# Reading mutations at a nanobody interface with a carrier domain protein

The target is a carrier domain-containing protein from Actinomycetes, or possibly one domain of it.

Target sequence: MQTQTDVLAEIGELIREVLDGYDPDAVPITRETSFQQDLAFESIDIVVLGTRLTERYGPVVNFPAFLSTLTIQEIIALRVGDLVDYVSAALCRS

Starting nanobody, numbered sequentially along the chain: ELQLVESGGGLVQAGGSLTVSCAASGDTSGIMVMGWSRQAPGKERELVAEIHYNGQTHYADTVKGRFTISRDNAKNTLYLQMNSLKPEDTAMYYCAAFRFRLRPPDNVHWGQGTQVTVSG

Predicted complex (target, then binder):
């Protein structure tokens, strides 16, 4: 079972790959990093990241489906740490 | 740009039913969530219902079982069917659409609202 630190590092790598064409400078990616405010994700970025997460971790990890369980305000407030927790929990249950 | 236009509000007797609609036009690409919020005089705006592009729905506890949100993708139209209306449902009802955009606050687009008044 991967540690939360390992999952954060991997998710950070995937996020940087998704943003490489939109933000060439490194953005510090921590558990507190906000998808909306810090990373300026757009709808296409969500789809691309979701695909990369499923490729890396398997179909038990589905980022768009996870987002669909949240209200608009919860999505706006979403942080990378929340995604790390979701992925870690999904991997423990599979 | 994205435009949201609500319609269907009006005066209705307590216990009655009403459907409000929200037509989306312009740049509708990338909408992840649409929904309804309402604001009664002297109160904060509150969430009523939301529907995600995959059909997943969320409802406020105060309307659960009485209100149904639905979306017609072919017409780019959002609906809220309101049954068993109570005077406390009286409010301005606002349509909202969420999409990831470059920066807040542009990630949520609001309509101008439609008034629902429940008498009795």
């Amino acid at each position: 079972m991967q540690t939360q630190t390992d999952v954060l590092a991997e998710i950070g790598e995937l996020i940087r790959e998704v943003l490489d064409g939109y933000d060439p400078d490194a953005v510090p990616i921590t558990r507190e990093t906000s998808f909306q405010q810090d990373l300026a994700f757009e709808s296409i970025d969500i789809v691309v990241l979701g695909t990369r997460l499923t490729e890396r971790y398997g179909p038990v990890v589905n980022f768009p489906a996870f987002l669909s369980t949240l209200t608009i305000q919860e999505i706006i407030a979403l942080r990378v740490g929340d995604l790390v927790d979701y992925v870690s929990a999904a991997l423990c249950r599979s | 740009e994205l435009q949201l236009v609500e319609s269907g509000g009006g005066l209705v007797q307590a216990g009655g039913s009403l459907t409000v609609s929200c037509a989306a036009s312009g740049d509708t690409s990338g909408i992840m969530v649409m929904g309804w919020s309402r604001q009664a005089p002297g109160k904060e705006r509150e969430l009523v219902a939301e529907i995600h592009y995959n059909g997943q729905t969320h409802y406020a506890d105060t309307v659960k079982g009485r209100f149904t949100i639905s979306r017609d993708n072919a017409k780019n139209t959002l609906y809220l069917q309101m049954n068993s209306l109570k005077p406390e449902d009286t409010a301005m009802y606002y349509c909202a659409a969420f999409r990831f955009r470059l920066r807040p606050p542009d990630n949520v687009h609001w309509g101008q609202g439609t008034q629902v008044t429940v008498s009795g």

All structures and changes in binding described here are computed, and none has been checked by experiment.

## 1. His52Asn and Gln56Ser

The first variant shortens two side chains in the binder's CDR2 loop. Both His52 and Gln56 rest against target Ser68, and His52 also hydrogen-bonds to the target backbone at Ser68 and Leu70.

Predicted affinity is far lower, and the starting design remains the parent sequence. The model cannot place the variant reliably. The shorter side chains may fail to reach the target, though this pair alone cannot show which mutation matters.

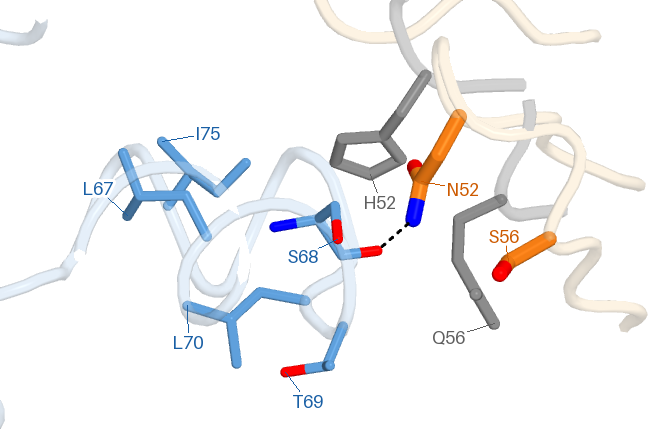
His52Asn and Gln56Ser, with old side chains in gray, new ones in orange, and target Leu67, Ser68, Thr69, Leu70 and Ile75 in blue. These views use one predicted model apiece and draw its polar contacts as dashes; the description keeps to bonds found in a majority of the models.

## 2. Met32Ile and Arg101Ser

Met32 in CDR1 only grazes target Ser43 and Leu67, while Arg101 in CDR3 lightly touches target Phe41 and Glu42.

Changing them to isoleucine and serine is predicted to be tolerated, with no real gain, so neither mutation is kept. Ile32 brushes target Ser43, and Ser101 brushes target Phe41 and Ser43. With such marginal contacts, there is probably little to lose.

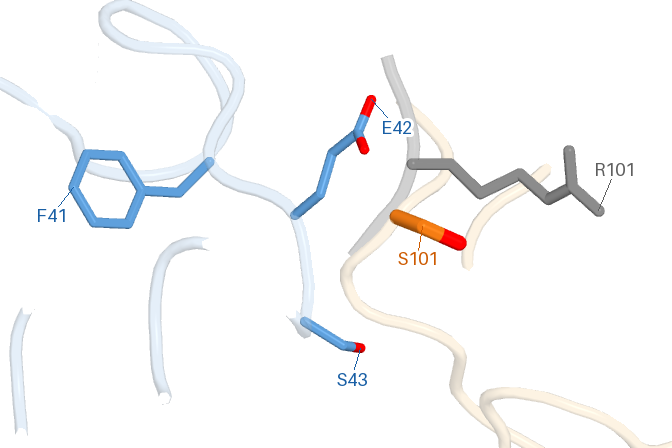
Arg101Ser beside target Phe41, Glu42 and Ser43.

## 3. His52Asn

Here asparagine replaces His52, which bonds to the target backbone at Ser68 and Leu70, while Gln56 stays.

The variant scores far below the parent sequence and yields no dependable binding geometry. This mutation is therefore enough to explain a loss like that of variant 1. Asparagine can form hydrogen bonds too, but presumably lacks the reach and packing surface of the histidine ring.

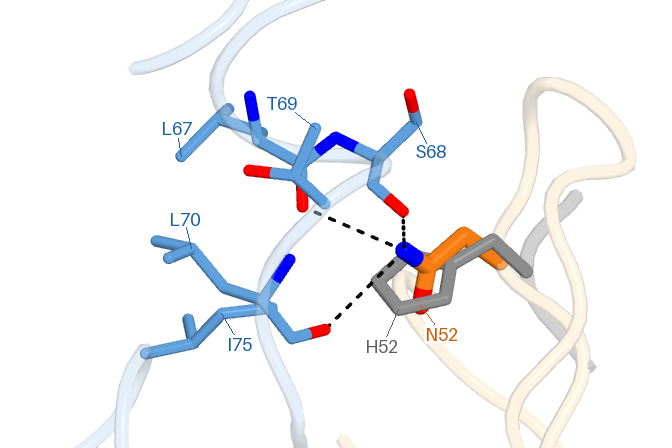
His52Asn with target residues Leu67 through Leu70 and Ile75.

## 4. Phe98Leu

Phe98 in CDR3 lies against target Gln36 and a hydrophobic helical patch formed by Ile72, Ile75 and Ile76. Leucine keeps the position nonpolar but removes the ring.

The mutation is predicted to impair binding and is set aside. Its contacts are too uncertain to describe, but a smaller, branched side chain plausibly covers the isoleucines less well.

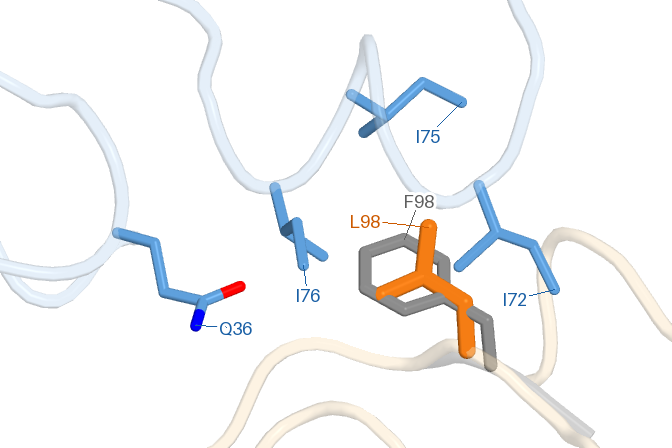
Phe98Leu among target Gln36, Ile72, Ile75 and Ile76.

## 5. Val33Leu

Val33 in CDR1 sits against target Ile72, and leucine lengthens it by one carbon.

By the model, this variant is much less likely to bind, so valine stays. No trustworthy arrangement of the complex emerges. The space beside target Ile72 may suit a compact side chain and leave no room for a longer one.

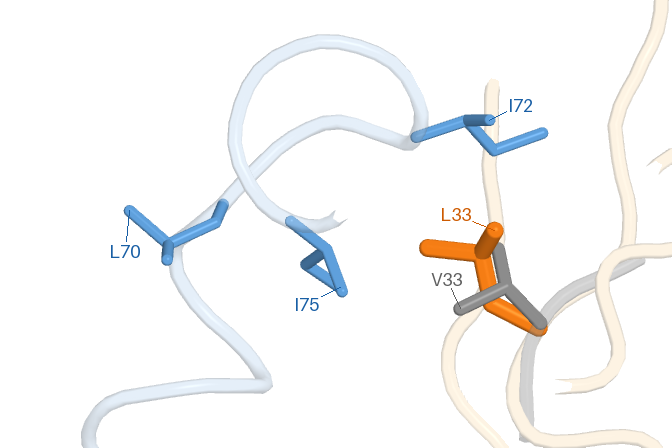
Val33Leu near target Leu70, Ile72 and Ile75.

## 6. Glu50Leu and His58Gln

Both mutations fall in CDR2. Glu50 lies along target Thr71 and Ile72 and hydrogen-bonds to the Ile72 backbone, whereas His58 has no consistent target contact in this parent sequence.

The pair is predicted to be very damaging and is dropped. The model does not settle on a bound structure. Leucine's side chain cannot accept a hydrogen bond, which is one likely cause, although His58Gln may contribute.

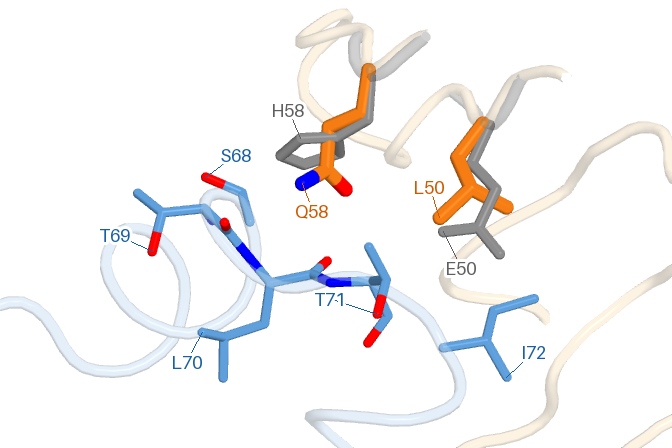
Glu50Leu and His58Gln laid onto the parent sequence's pose, with target residues Ser68 through Ile72.

## 7. Arg101Ser and Asn107Ser

Two CDR3 residues become serine. Arg101 makes only glancing contact with target Phe41 and Glu42, while Asn107 both leans on target Gln36 and hydrogen-bonds to it.

Predicted affinity is higher, and this variant becomes the parent sequence. Ser107 keeps the bond to target Gln36 without the packing, and Ser101 just reaches target Gln36 and Phe41. Smaller residues may let the loop settle more comfortably. Arg101Ser brings no gain in variant 2, which hints at a role for position 107, but neither mutation is tested alone.

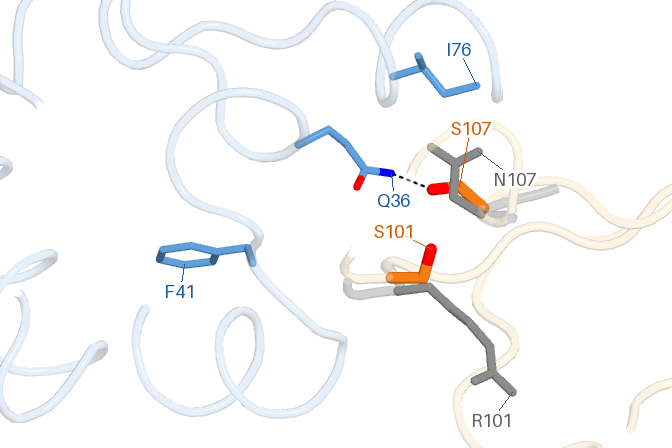
Arg101Ser and Asn107Ser with target Gln36, Phe41 and Ile76.

## 8. Leu102Arg

Leu102 in CDR3 skims target Gln36, Ala40 and Glu42. Arginine puts a longer, positively charged side chain in its place.

This mutation is predicted to improve binding and is carried forward. Arg102 forms salt bridges with target Glu42 and Asp45, lies against Glu42, and hydrogen-bonds to the backbone of Ala40. The gain most likely comes from pairing a positive charge with an acidic patch to which leucine offers little.

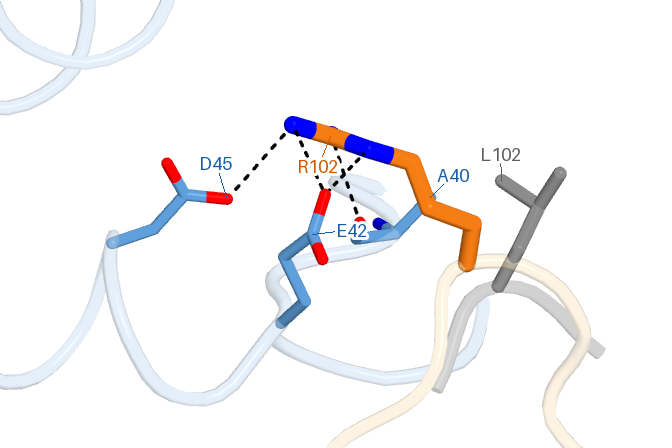
Leu102Arg with target Ala40, Glu42 and Asp45.

## 9. Glu50Asn

A shorter, neutral amide replaces Glu50, which contacts target Thr71 and Ile72 and bonds to the latter's backbone.

Predicted affinity is much lower, and glutamate is retained. Asn50 preserves both interactions with target Ile72 but no longer rests on Thr71. The hydrogen bond alone seems insufficient, suggesting that glutamate's length or charge also matters.

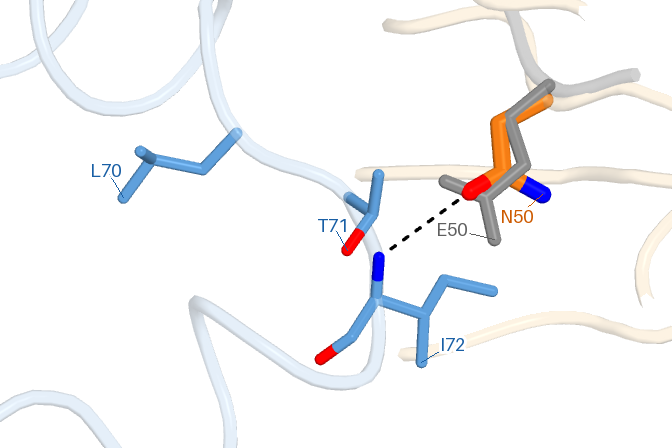
Glu50Asn beside target Leu70, Thr71 and Ile72.

## 10. Asn54Thr and Ser107Thr

Asn54 in CDR2 hydrogen-bonds to target Ser68, and Ser107 in CDR3 does the same with target Gln36. Each becomes threonine, which carries a hydroxyl and a methyl group.

Together the mutations are predicted to be advantageous, and both enter the parent sequence. The two bonds persist, and Thr54 adds contact with target Pro64. Elsewhere, binder Met32 shifts from target Leu67 to Ser43 and Ile46, and binder Phe100 gains a backbone-to-backbone bond with target Ser43. Binder His52 loses its bond to the target's Ser68 backbone, and binder Pro104 leaves target Gln37. Extra packing alongside the retained bonds may explain the gain, but neither threonine can be credited separately.

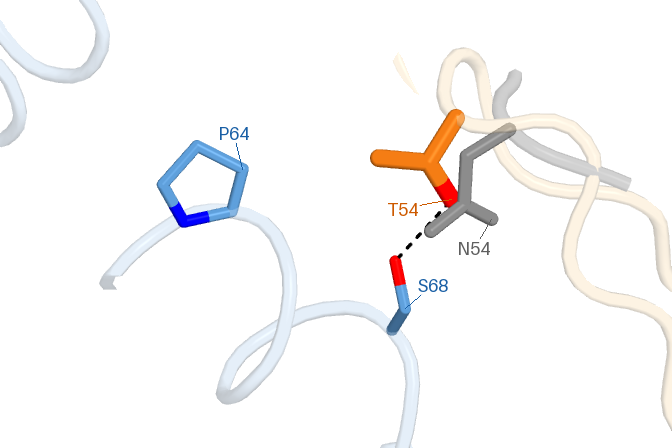
Asn54Thr with target Pro64 and Ser68.

## 11. Phe98Tyr and Phe100Trp

This variant enlarges two aromatic side chains in CDR3. Phe98 covers target Ile72, Ile75 and Ile76. Phe100 nestles among target Gln36, Phe41, Glu42, Ile46 and Ile75, with its backbone bonded to Ser43.

The result scores far below the parent sequence and is discarded. Tyr98 keeps its packing and adds a hydrogen bond to target Gln36, while Trp100 additionally reaches target Phe35 and Leu78. However, the binder's backbone bonds from position 100 to target Ser43 and from Ser101 to target Gln36 disappear. The added bulk may push the loop out of position, outweighing the new contacts.

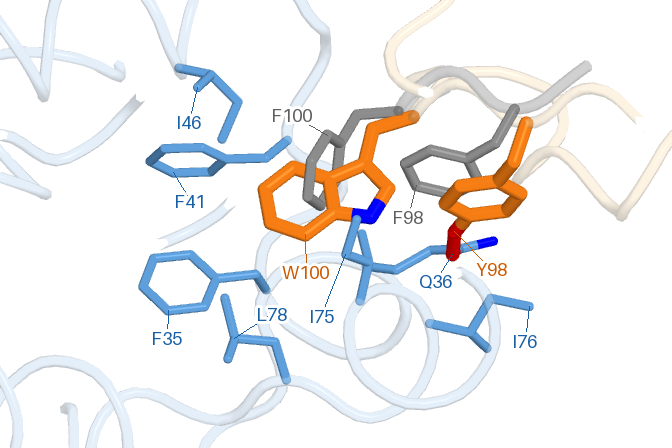
Phe98Tyr and Phe100Trp among target Phe35, Gln36, Phe41, Ile46, Ile75, Ile76 and Leu78.

## 12. Thr107Glu

Thr107, a hydrogen-bond partner of target Gln36, gives way to a longer, negatively charged residue.

The model finds this variant less likely to bind, so threonine stays. Glu107 touches target Gln36 without bonding to it, and binder Ser101 loses its backbone bond to the same residue. Although binder Leu47 gains contact with target Thr71, glutamate appears to disturb a polar network better served by a small hydroxyl side chain.

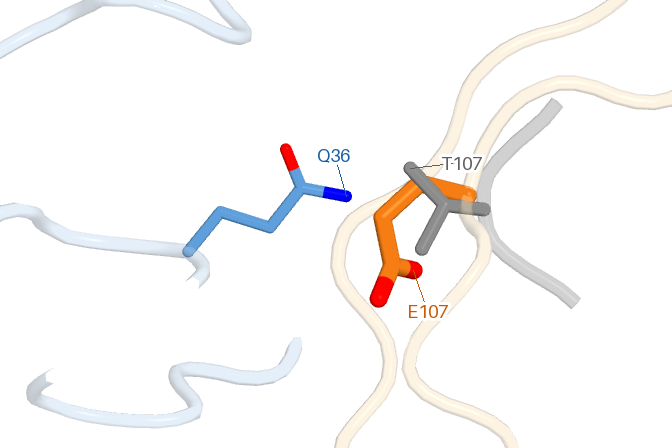
Thr107Glu next to target Gln36.

## 13. Met32Ile and Arg99Thr

Met32 in CDR1 now rests against target Ser43 and Ile46. Arg99 in CDR3 has only faint contact with target Gln36 and Ser43.

The combination is predicted to impair binding severely and is not kept. Ile32 retains target Ser43 but loses Ile46, while Thr99 remains peripheral. Target Gln36 also loses its packing with binder Phe100 and its bond to binder Thr107. Met32Ile is tolerated in variant 2, so either methionine matters more in this parent sequence or Arg99 helps shape CDR3. The contacts do not decide between these possibilities.

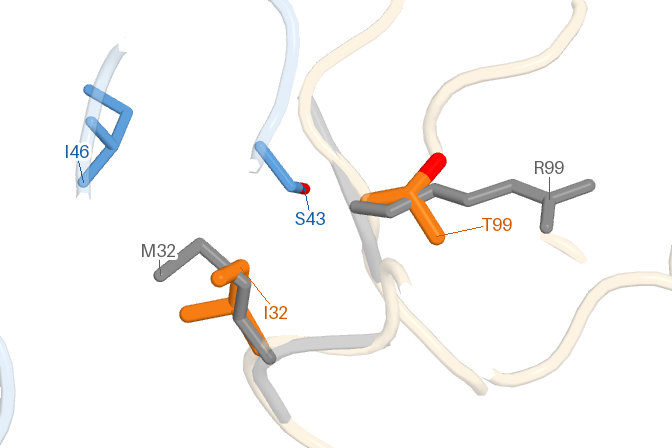
Met32Ile and Arg99Thr with target Ser43 and Ile46.

## 14. Phe98Trp

Tryptophan's double ring replaces Phe98 over target Ile72, Ile75 and Ile76.

Predicted affinity is far lower, leaving the parent sequence unchanged. Trp98 touches the same isoleucines, and binder Thr107 loses its bond to target Gln36. These modest changes do not fully explain so large a drop. Since the smaller leucine also scores below phenylalanine, the site probably demands a particular size and shape.

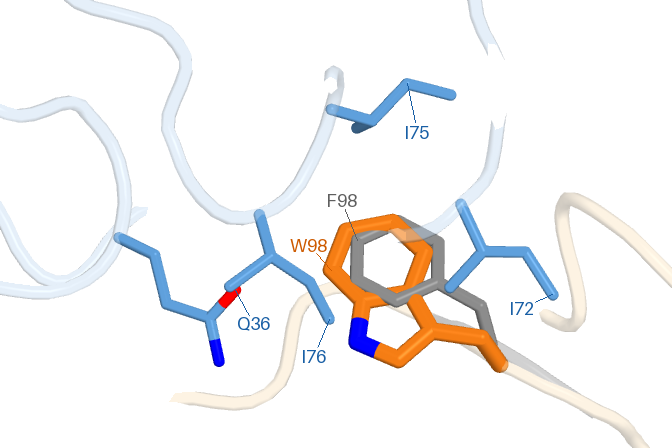
Phe98Trp with target Gln36, Ile72, Ile75 and Ile76.

## 15. Glu50Leu

Leucine now replaces Glu50 with His58 untouched. The glutamate lies against target Thr71 and Ile72 and accepts a hydrogen bond from the Ile72 backbone.

On its own, the mutation is predicted to be highly damaging and is rejected. Leu50 keeps both packing contacts but loses the bond, whereas asparagine keeps the bond and loses some packing. The position appears to need both features, and perhaps the negative charge as well.

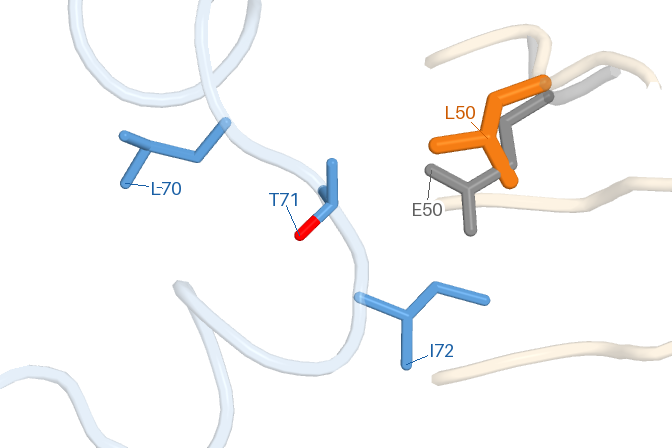
Glu50Leu near target Leu70, Thr71 and Ile72.

## 16. Val108Thr

Val108 in CDR3 sits at the fringe of target Ile72 and Ile76. Threonine has a similar shape but is more polar.

The variant scores about level with the parent sequence and is not adopted. Thr108 grazes only target Ile76, consistent with a peripheral role. Binder Thr107 again loses its bond to target Gln36, suggesting that this loss alone does not account for the drops in variants 12 to 14.

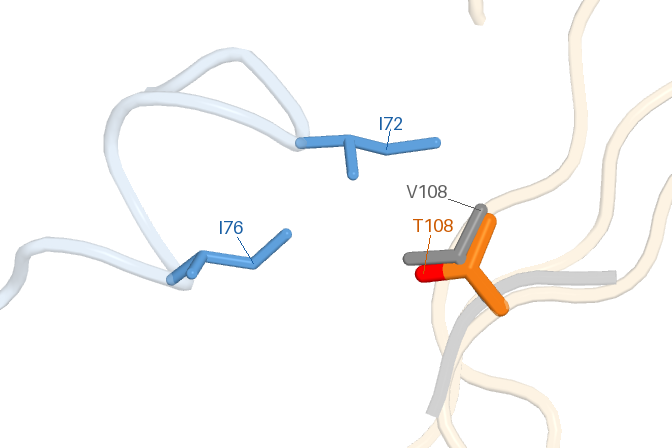
Val108Thr beside target Ile72 and Ile76.

## The resulting design and what the target favors

The best design is variant 10, which differs from the start by Asn54Thr, Arg101Ser, Leu102Arg and Asn107Thr. Its predicted affinity is far higher than that of the starting nanobody, and its interface is modelled with confidence.

Final sequence: ELQLVESGGGLVQAGGSLTVSCAASGDTSGIMVMGWSRQAPGKERELVAEIHYTGQTHYADTVKGRFTISRDNAKNTLYLQMNSLKPEDTAMYYCAAFRFSRRPPDTVHWGQGTQVTVSG

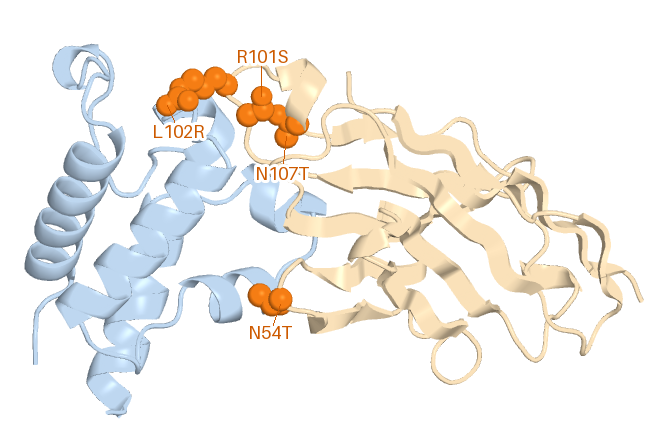
The final complex, with the target in pale blue, the binder in pale orange, and side chains that differ from the start as orange spheres.

The predictions favor a closely fitted hydrophobic core: binder Val33 against target Ile72, Phe98 over target Ile72, Ile75 and Ile76, and Phe100 among target Phe41, Ile46 and Ile75. In CDR2, they favor Glu50 and His52, each combining packing with hydrogen bonding to the target backbone.

Around that core, the model prefers arginine at binder position 102, facing target Glu42 and Asp45. It also favors small hydroxyl residues at 54, 101 and 107, near target Ser68, Phe41 and Gln36 respectively, although those gains come from paired mutations. Position 108 accepts valine or threonine.

The predictions argue against resizing the core side chains, trading His52 for asparagine, replacing Glu50 with asparagine or leucine, placing glutamate at 107, or combining Met32Ile with Arg99Thr. Overall, they favor preserving the core's fit and backbone hydrogen bonds while matching charge and polarity at its edge.